The target is an HTH MarR-type domain-containing protein from Actinomycetes: MTAEGPEAGQGGDGEHDLLAMLPRLTQLSGAVNRGRVTERAMEAAGVSVDRPAMSVLVALHVAGTPLRVGEIAARMQVVGPHVTRQINELARRGLVRRVTDPDDQRARLIEPTAEGAAATDRYMRTVLGWFSDALAAWSPQDRETFGRLLARFVDDLTAHLNSFDDDRAG

The starting design is an 84-residue minibinder: DDELVKFFAKFMVEVDKIANQYREKKRRNRRGGGDSDDIKKFLLKLIREMIKFVRDVKKNIDDPSLVSFAEAAGFFFILIAIAQ

Predicted structure:
Amino acid sequence: MTAEGPEAGQGGDGEHDLLAMLPRLTQLSGAVNRGRVTERAMEAAGVSVDRPAMSVLVALHVAGTPLRVGEIAARMQVVGPHVTRQINELARRGLVRRVTDPDDQRARLIEPTAEGAAATDRYMRTVLGWFSDALAAWSPQDRETFGRLLARFVDDLTAHLNSFDDDRAG
Amino acid sequence: DDELVKFFAKFMVEVDKIANQYREKKRRNRRGGGDSDDIKKFLLKLIREMIKFVRDVKKNIDDPSLVSFAEAAGFFFILIAIAQ
Repeated sequence: MTAEGPEAGQGGDGEHDLLAMLPRLTQLSGAVNRGRVTERAMEAAGVSVDRPAMSVLVALHVAGTPLRVGEIAARMQVVGPHVTRQINELARRGLVRRVTDPDDQRARLIEPTAEGAAATDRYMRTVLGWFSDALAAWSPQDRETFGRLLARFVDDLTAHLNSFDDDRAG
Repeated sequence: DDELVKFFAKFMVEVDKIANQYREKKRRNRRGGGDSDDIKKFLLKLIREMIKFVRDVKKNIDDPSLVSFAEAAGFFFILIAIAQ
């Protein structure tokens, strides 16, 4: 991975220069990849499925209503056979089930079981908890300041990038 | 707290969708598919989803510390998506 990033902004005083941060961001990206963060979160939550299966489970949880395989595939932007494989794995583990559409008895819908919903909730809370733990030593003021400045950075960068692109999605 | 988890889950789904679209485009070995325009569009989509997520949190959750946490968590999850 190349460490060559965008031009640094102003503020080259001291040790906190944005250009000096590029190697640290590269190291962070590598640590995230090597750490297999999502796999470890699933393990900590007691969910023994692979990442594609977990993604299907989260999509079903978010939908809040039983979905056909094709609807899941569309929401995830993957092909139907991929989804079918993941549903079969999840069903084998008792995390989803197939149900009949009350309006069309020939249609098969997929929904999480109670255990599947609970596993998804544990997974999501585990991921959020690890981020909270990483910042546990920060003062409330530093945490709030970081969030505020990050939001401003994202807003300003987005506005700048949109000036190059007429496509303004809402 | 339960509202934060709900909004984060929605955000995770949209990020995964964007990542799948980008991976499929790269896999097809398209002309210019690996150029800076494709990466820029991918990053913009991720940023827009983060903005939506933070907006949902701000609209529905009154706790400023949870809003700040959501902003940081959103950024962290985007880094995870890029690293994959």

The site is mostly helical. Binder helix 1 runs from the target's Met124 to Leu128 stretch, past Val58 and Val62, to the loop at Gln77. Helix 2 lies along target Val154 to Asn162, and helix 3 meets a hydrophobic surface that includes target Phe131, Phe146 and Leu150. Every structure and outcome here is computed from modeled complexes, with nothing measured.

Each trial modifies the template, meaning the best design so far, and is compared with it. Changes always refer to binder residues.

The first trial, Lys17Glu/Leu44Ala/Phe76Trp, ranks far worse than the starting design. In the template, these positions touch target Gln77, Leu161 and Phe131, respectively. The variant has no reliable pose, so the charge reversal, the shortened side chain and the enlarged ring cannot be judged separately.

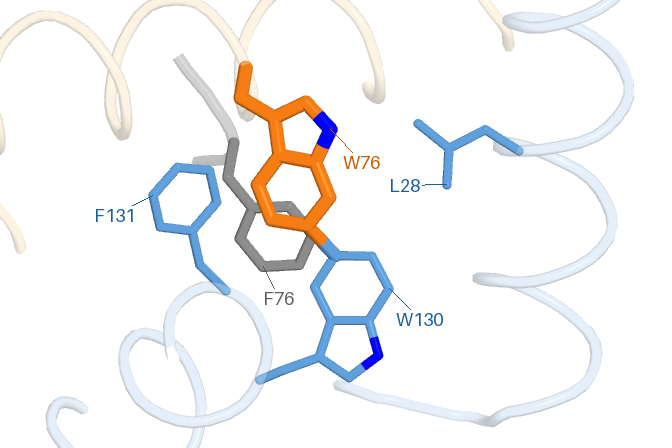
Phe76Trp near target Leu28, Trp130 and Phe131, with the old side chain gray, the new one orange and target residues blue. Throughout, dashed lines are the polar contacts of just the one model drawn; a bond that most other predictions lack is treated as absent in the text.

Ala73Val is a better predicted binder. Alanine on helix 3 only grazes target Leu128 and Phe131, whereas valine packs against Phe131, probably filling a little spare hydrophobic space. Although the binder's tip loses contact with target Asn33 and Arg51, this becomes the template.

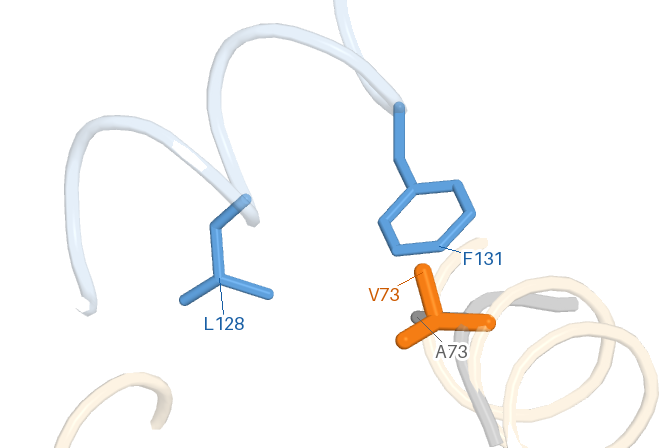
Ala73Val beside target Leu128 and Phe131.

Asp37Glu/Ser68Arg/Glu71His ranks about the same. On helix 2, position 37 gives up a salt bridge to target Arg168. On helix 3, position 68 moves from target Arg143 to Glu144 and Gly147, and position 71 from Gly147 to Leu150 and Ala151. Gains and losses may cancel, and the template stays.

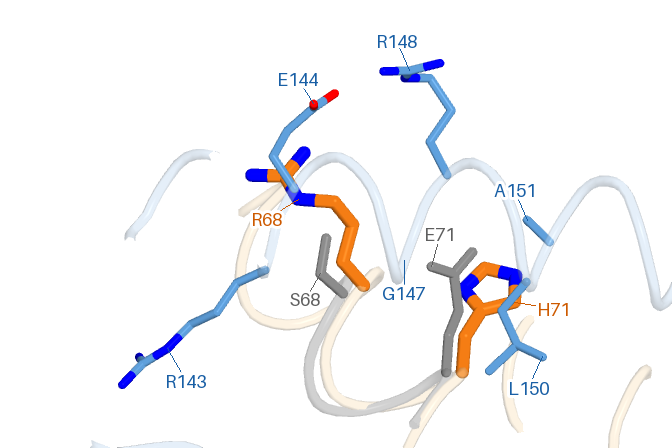
Ser68Arg/Glu71His with target Arg143, Glu144, Gly147, Leu150 and Ala151.

Phe76Tyr is predicted to destabilize the complex. The helix 3 ring keeps its contacts with target Leu28 and Phe131 and even adds Val32. These neighbors are nonpolar, so the extra hydroxyl may be a poor fit in size or polarity.

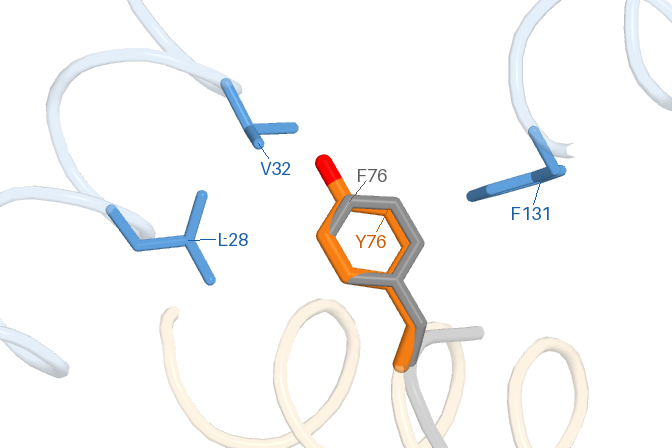
Phe76Tyr among target Leu28, Val32 and Phe131.

Phe76Trp, this time alone, ranks worse. Tryptophan reaches the same target Leu28 and Phe131 as phenylalanine. Both replacements at this position add bulk and a polar group, which suggests that the space suits a plain phenyl ring. Phe76 stays.

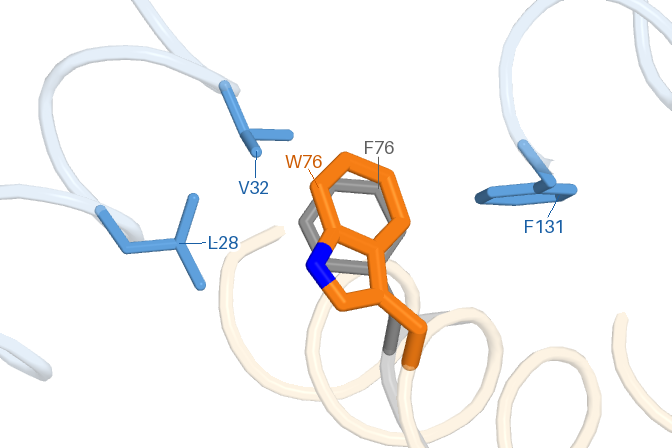
Phe76Trp with target Leu28, Val32 and Phe131.

Lys17Asn/Val73Ala/Phe75Glu is a much poorer predicted binder, and its placement on the target is uncertain. It replaces the lysine lying against target Arg75 and Gln77, undoes the valine at Phe131, and puts a charge where a ring covered Leu150. Losing hydrophobic packing is a plausible cause, but no single change is isolated.

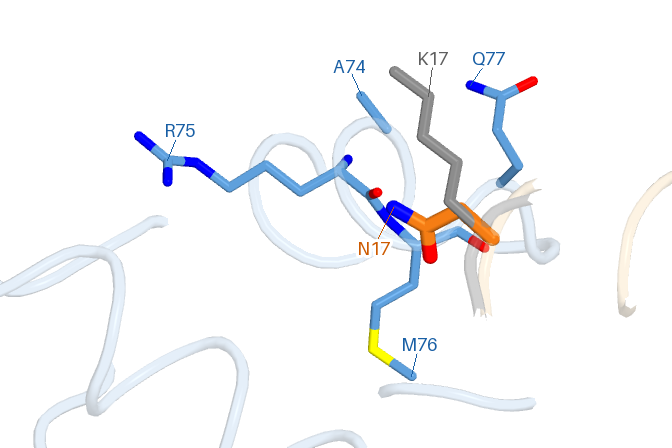
Lys17Asn near target Arg75, Met76 and Gln77, with the variant laid onto the earlier design's pose.

Val13Trp ranks far worse. Valine sits in helix 1 against target Val58 and Val62, and with tryptophan no dependable complex emerges. The likely reading is that these closely packed helices have no room for an indole ring.

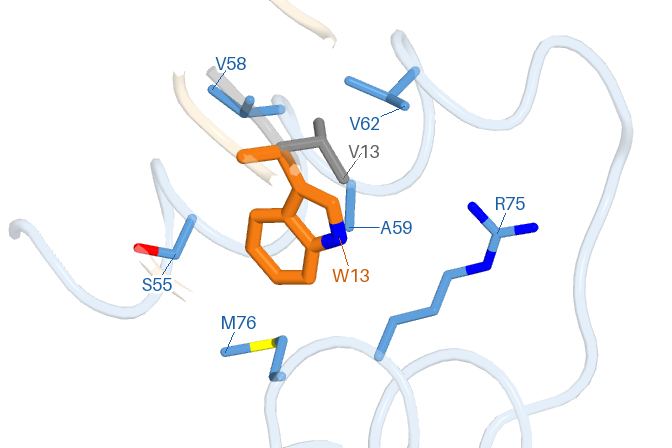
Val13Trp facing target Ser55, Val58, Ala59 and Val62.

Val5Tyr/Met50Ile/Ala72Met is predicted to destabilize the complex. Valine on helix 1 packs against target Met124, Arg125 and Leu128, which tyrosine merely brushes. Position 50 loses its light touch on target Val154. Met72 reaches beyond target Phe146 to Leu135, Trp138 and Arg143, but the combination still falls short.

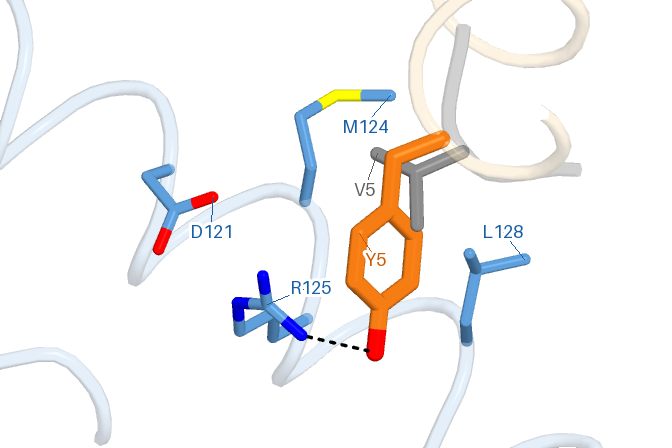
Val5Tyr beside target Asp121, Met124, Arg125 and Leu128.

Phe8Pro/Met12Leu/Phe69Leu ranks worse. Position 8 loses its packing on target Val127 and Leu128, position 12 leaves Tyr123, and position 69 keeps Leu128, Phe131 and Ser132 but lets go of Leu135. Proline is a natural suspect because it removes a ring and disrupts helical hydrogen bonding, though this trial cannot establish that.

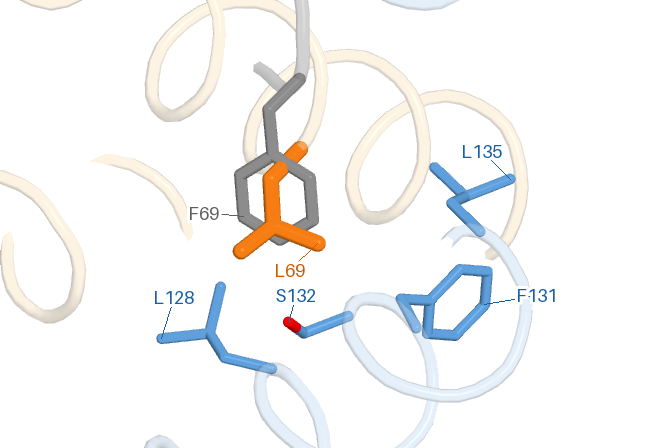
Phe69Leu with target Leu128, Phe131, Ser132 and Leu135.

Lys10Glu leaves the ranking essentially unchanged. Either residue rests against target Val62 from helix 1, so the contact probably uses the aliphatic part of the side chain, with little regard for the terminal charge. The template keeps lysine.

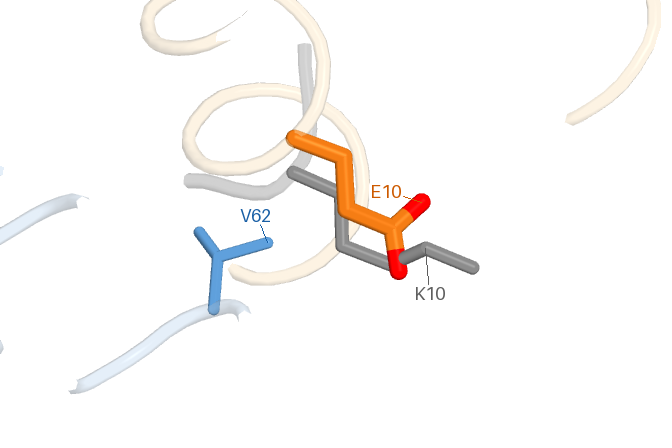
Lys10Glu next to target Val62.

Ala9Ile is a far poorer predicted binder. The alanine methyl on helix 1 packs against target Met124, while the isoleucine variant cannot be placed with confidence. A larger side chain here probably holds the helix away from the target.

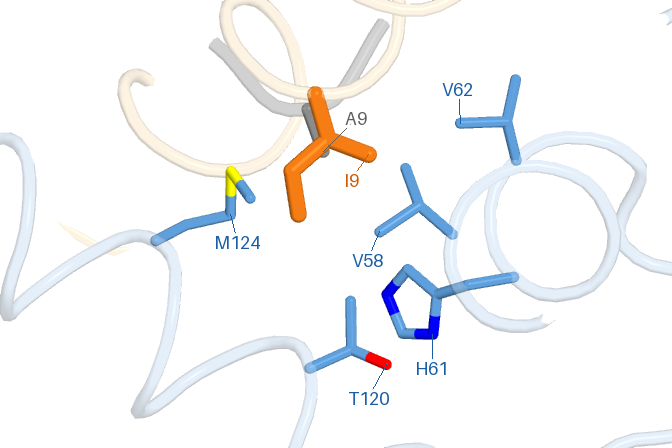
Ala9Ile near target Val58, His61, Val62, Thr120 and Met124.

Phe69Thr is predicted to stabilize the complex greatly. Threonine on helix 3 retains target Leu128, Phe131 and Ser132 and gives up Leu135. Meanwhile, binder Leu4 gains target Leu128, and binder Phe8 and Met12 gain Met124. Perhaps the large ring kept the surfaces from settling together, although similar helix 1 contacts also appeared in variants that did not improve. This is the new template.

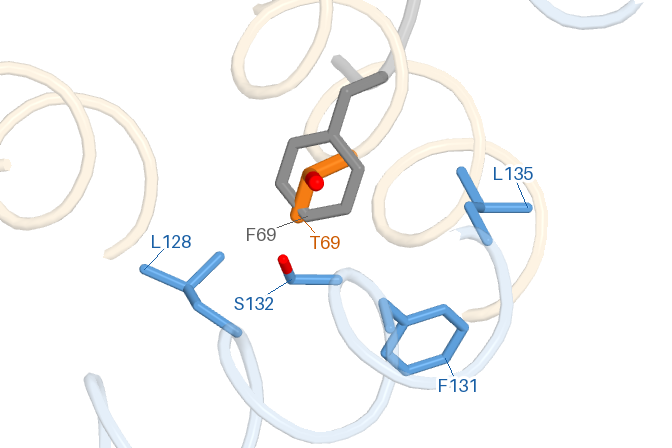
Phe69Thr against target Leu128, Phe131, Ser132 and Leu135.

Met12Leu/Arg23Lys/Ile47Leu ranks better. On helix 2, Leu47 keeps target Leu157 and adds Val154, extending the hydrophobic contact. Position 12 loosens its hold on target Tyr123 and Met124, and position 23 has no lasting target contact either way. Leu47 offers the most visible explanation, but the gain belongs to the set, and all three changes carry forward.

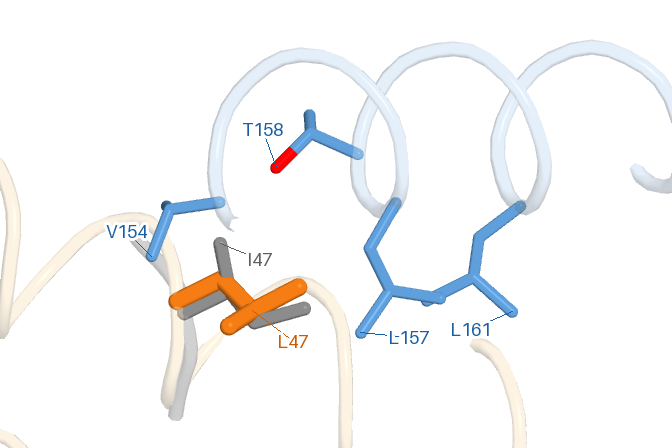
Ile47Leu along target Val154, Leu157, Thr158 and Leu161.

Ser65Leu makes no real difference to the ranking. Serine on helix 3 hardly reaches target Arg143, whereas leucine packs against Leu135, Ala136 and Arg143. The contacts do not explain why this brings no benefit, and serine stays.

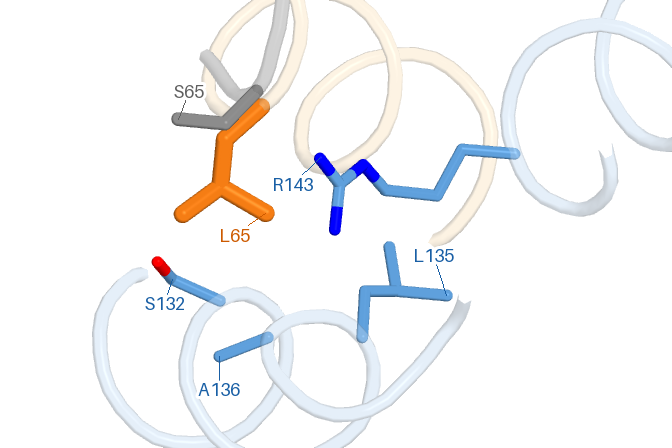
Ser65Leu near target Ser132, Leu135, Ala136 and Arg143.

Met50Thr ranks far worse. In this template, methionine extends from helix 2 to target Leu150 and Val154, and threonine holds neither. The earlier isoleucine also failed to keep contact, so reach probably matters more here than hydrophobicity alone.

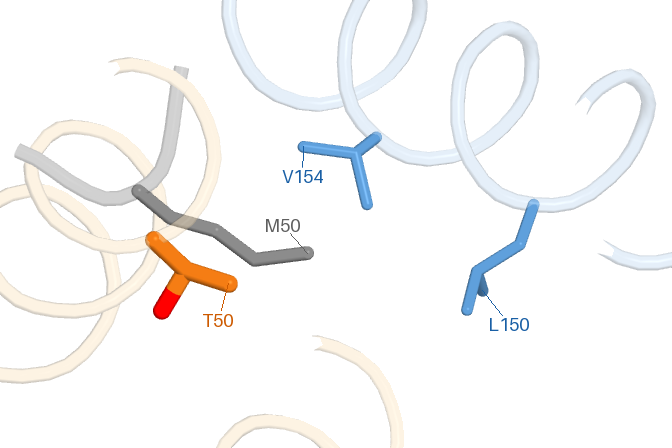
Met50Thr opposite target Leu150 and Val154.

Thr69Ile ranks level with the template. Isoleucine keeps target Phe131 and Ser132 but loses Leu128. That suggests the threonine hydroxyl is dispensable and that a compact, beta-branched side chain is enough. Leucine was tried only alongside other changes, including a proline, so it says little about branching. Thr69 remains.

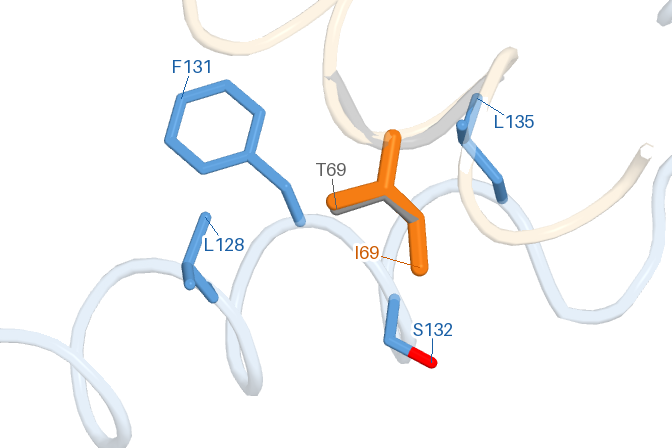
Thr69Ile with target Leu128, Phe131, Ser132 and Leu135.

Ile80Glu is neither a better nor a poorer predicted binder. Near the end of helix 3, a faint contact with target Arg51 becomes a salt bridge. The cost of taking the charged groups out of water may offset their attraction, and the change is not kept.

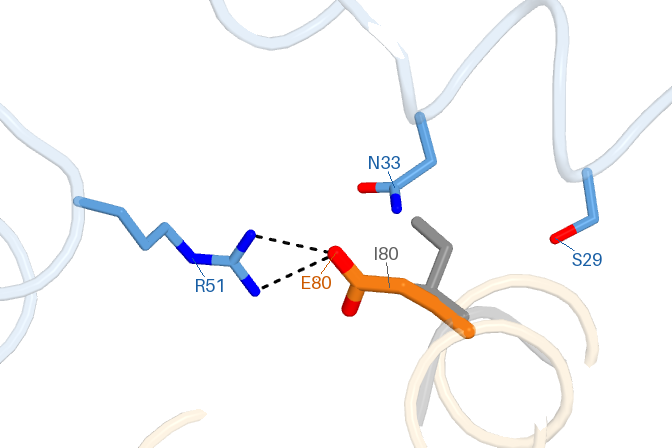
Ile80Glu near target Ser29, Asn33 and Arg51.

Ala9Leu/Lys40Val/Leu44Glu is predicted to destabilize the complex severely. Leu9 adds target Val58 and Thr120 to its Met124 contact, but binder Val13 loses target Ala59, which is consistent with crowding. On helix 2, Val40 keeps target Leu161 but loses Asp165. Glu44 abandons target Thr158 and Leu161 for Asn162 and brings a negative charge close to Asp165. Any of these could contribute.

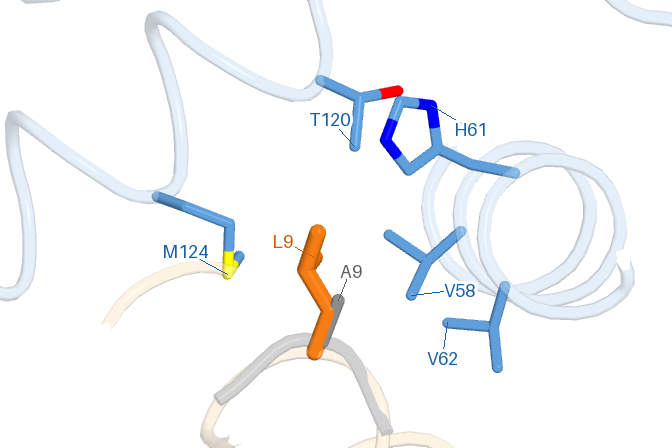
Ala9Leu among target Val58, His61, Val62, Thr120 and Met124.

The best design overall carries Met12Leu/Arg23Lys/Ile47Leu/Phe69Thr/Ala73Val. It ranks far better than the start and has a confidently modeled interface: DDELVKFFAKFLVEVDKIANQYKEKKRRNRRGGGDSDDIKKFLLKLLREMIKFVRDVKKNIDDPSLVSTAEAVGFFFILIAIAQ

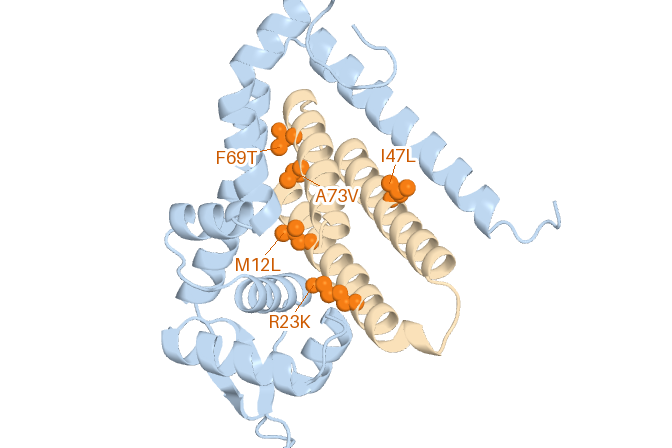
The final complex, with the target pale blue, the binder pale orange and side chains that differ from the start as orange spheres.

For this target, the predictions favor hydrophobic side chains sized closely to their space. On binder helix 1, keep Ala9 against target Met124 and Val13 against Val58 and Val62, and avoid enlarging either. Binder Val5 and Phe8 cover the target's Met124 to Leu128 stretch, although they were changed only in combinations. The model also retains polar links from binder Asp2, Asp16 and Asn20 to target Arg125, Ser55 and the Met76 backbone, respectively, but none was tested.

On helix 2, the predictions favor the long Met50 reaching target Leu150 and Val154. Binder Leu47 and Leu44 continue that packing toward target Leu161, with support only from grouped changes. A short polar residue at 50 is best avoided, and probably an acid at 44 as well.

On helix 3, the preferred arrangement around target Phe131 is threonine or isoleucine at 69, valine at 73 and phenylalanine at 76, with binder Phe75 covering target Leu150 and Phe153. Avoid phenylalanine at 69 and larger or more polar rings at 76. Reversing the charge at 10, adding packing at 65 or forming a salt bridge at 80 brings no predicted gain, so the fit of the central hydrophobic surface deserves attention first.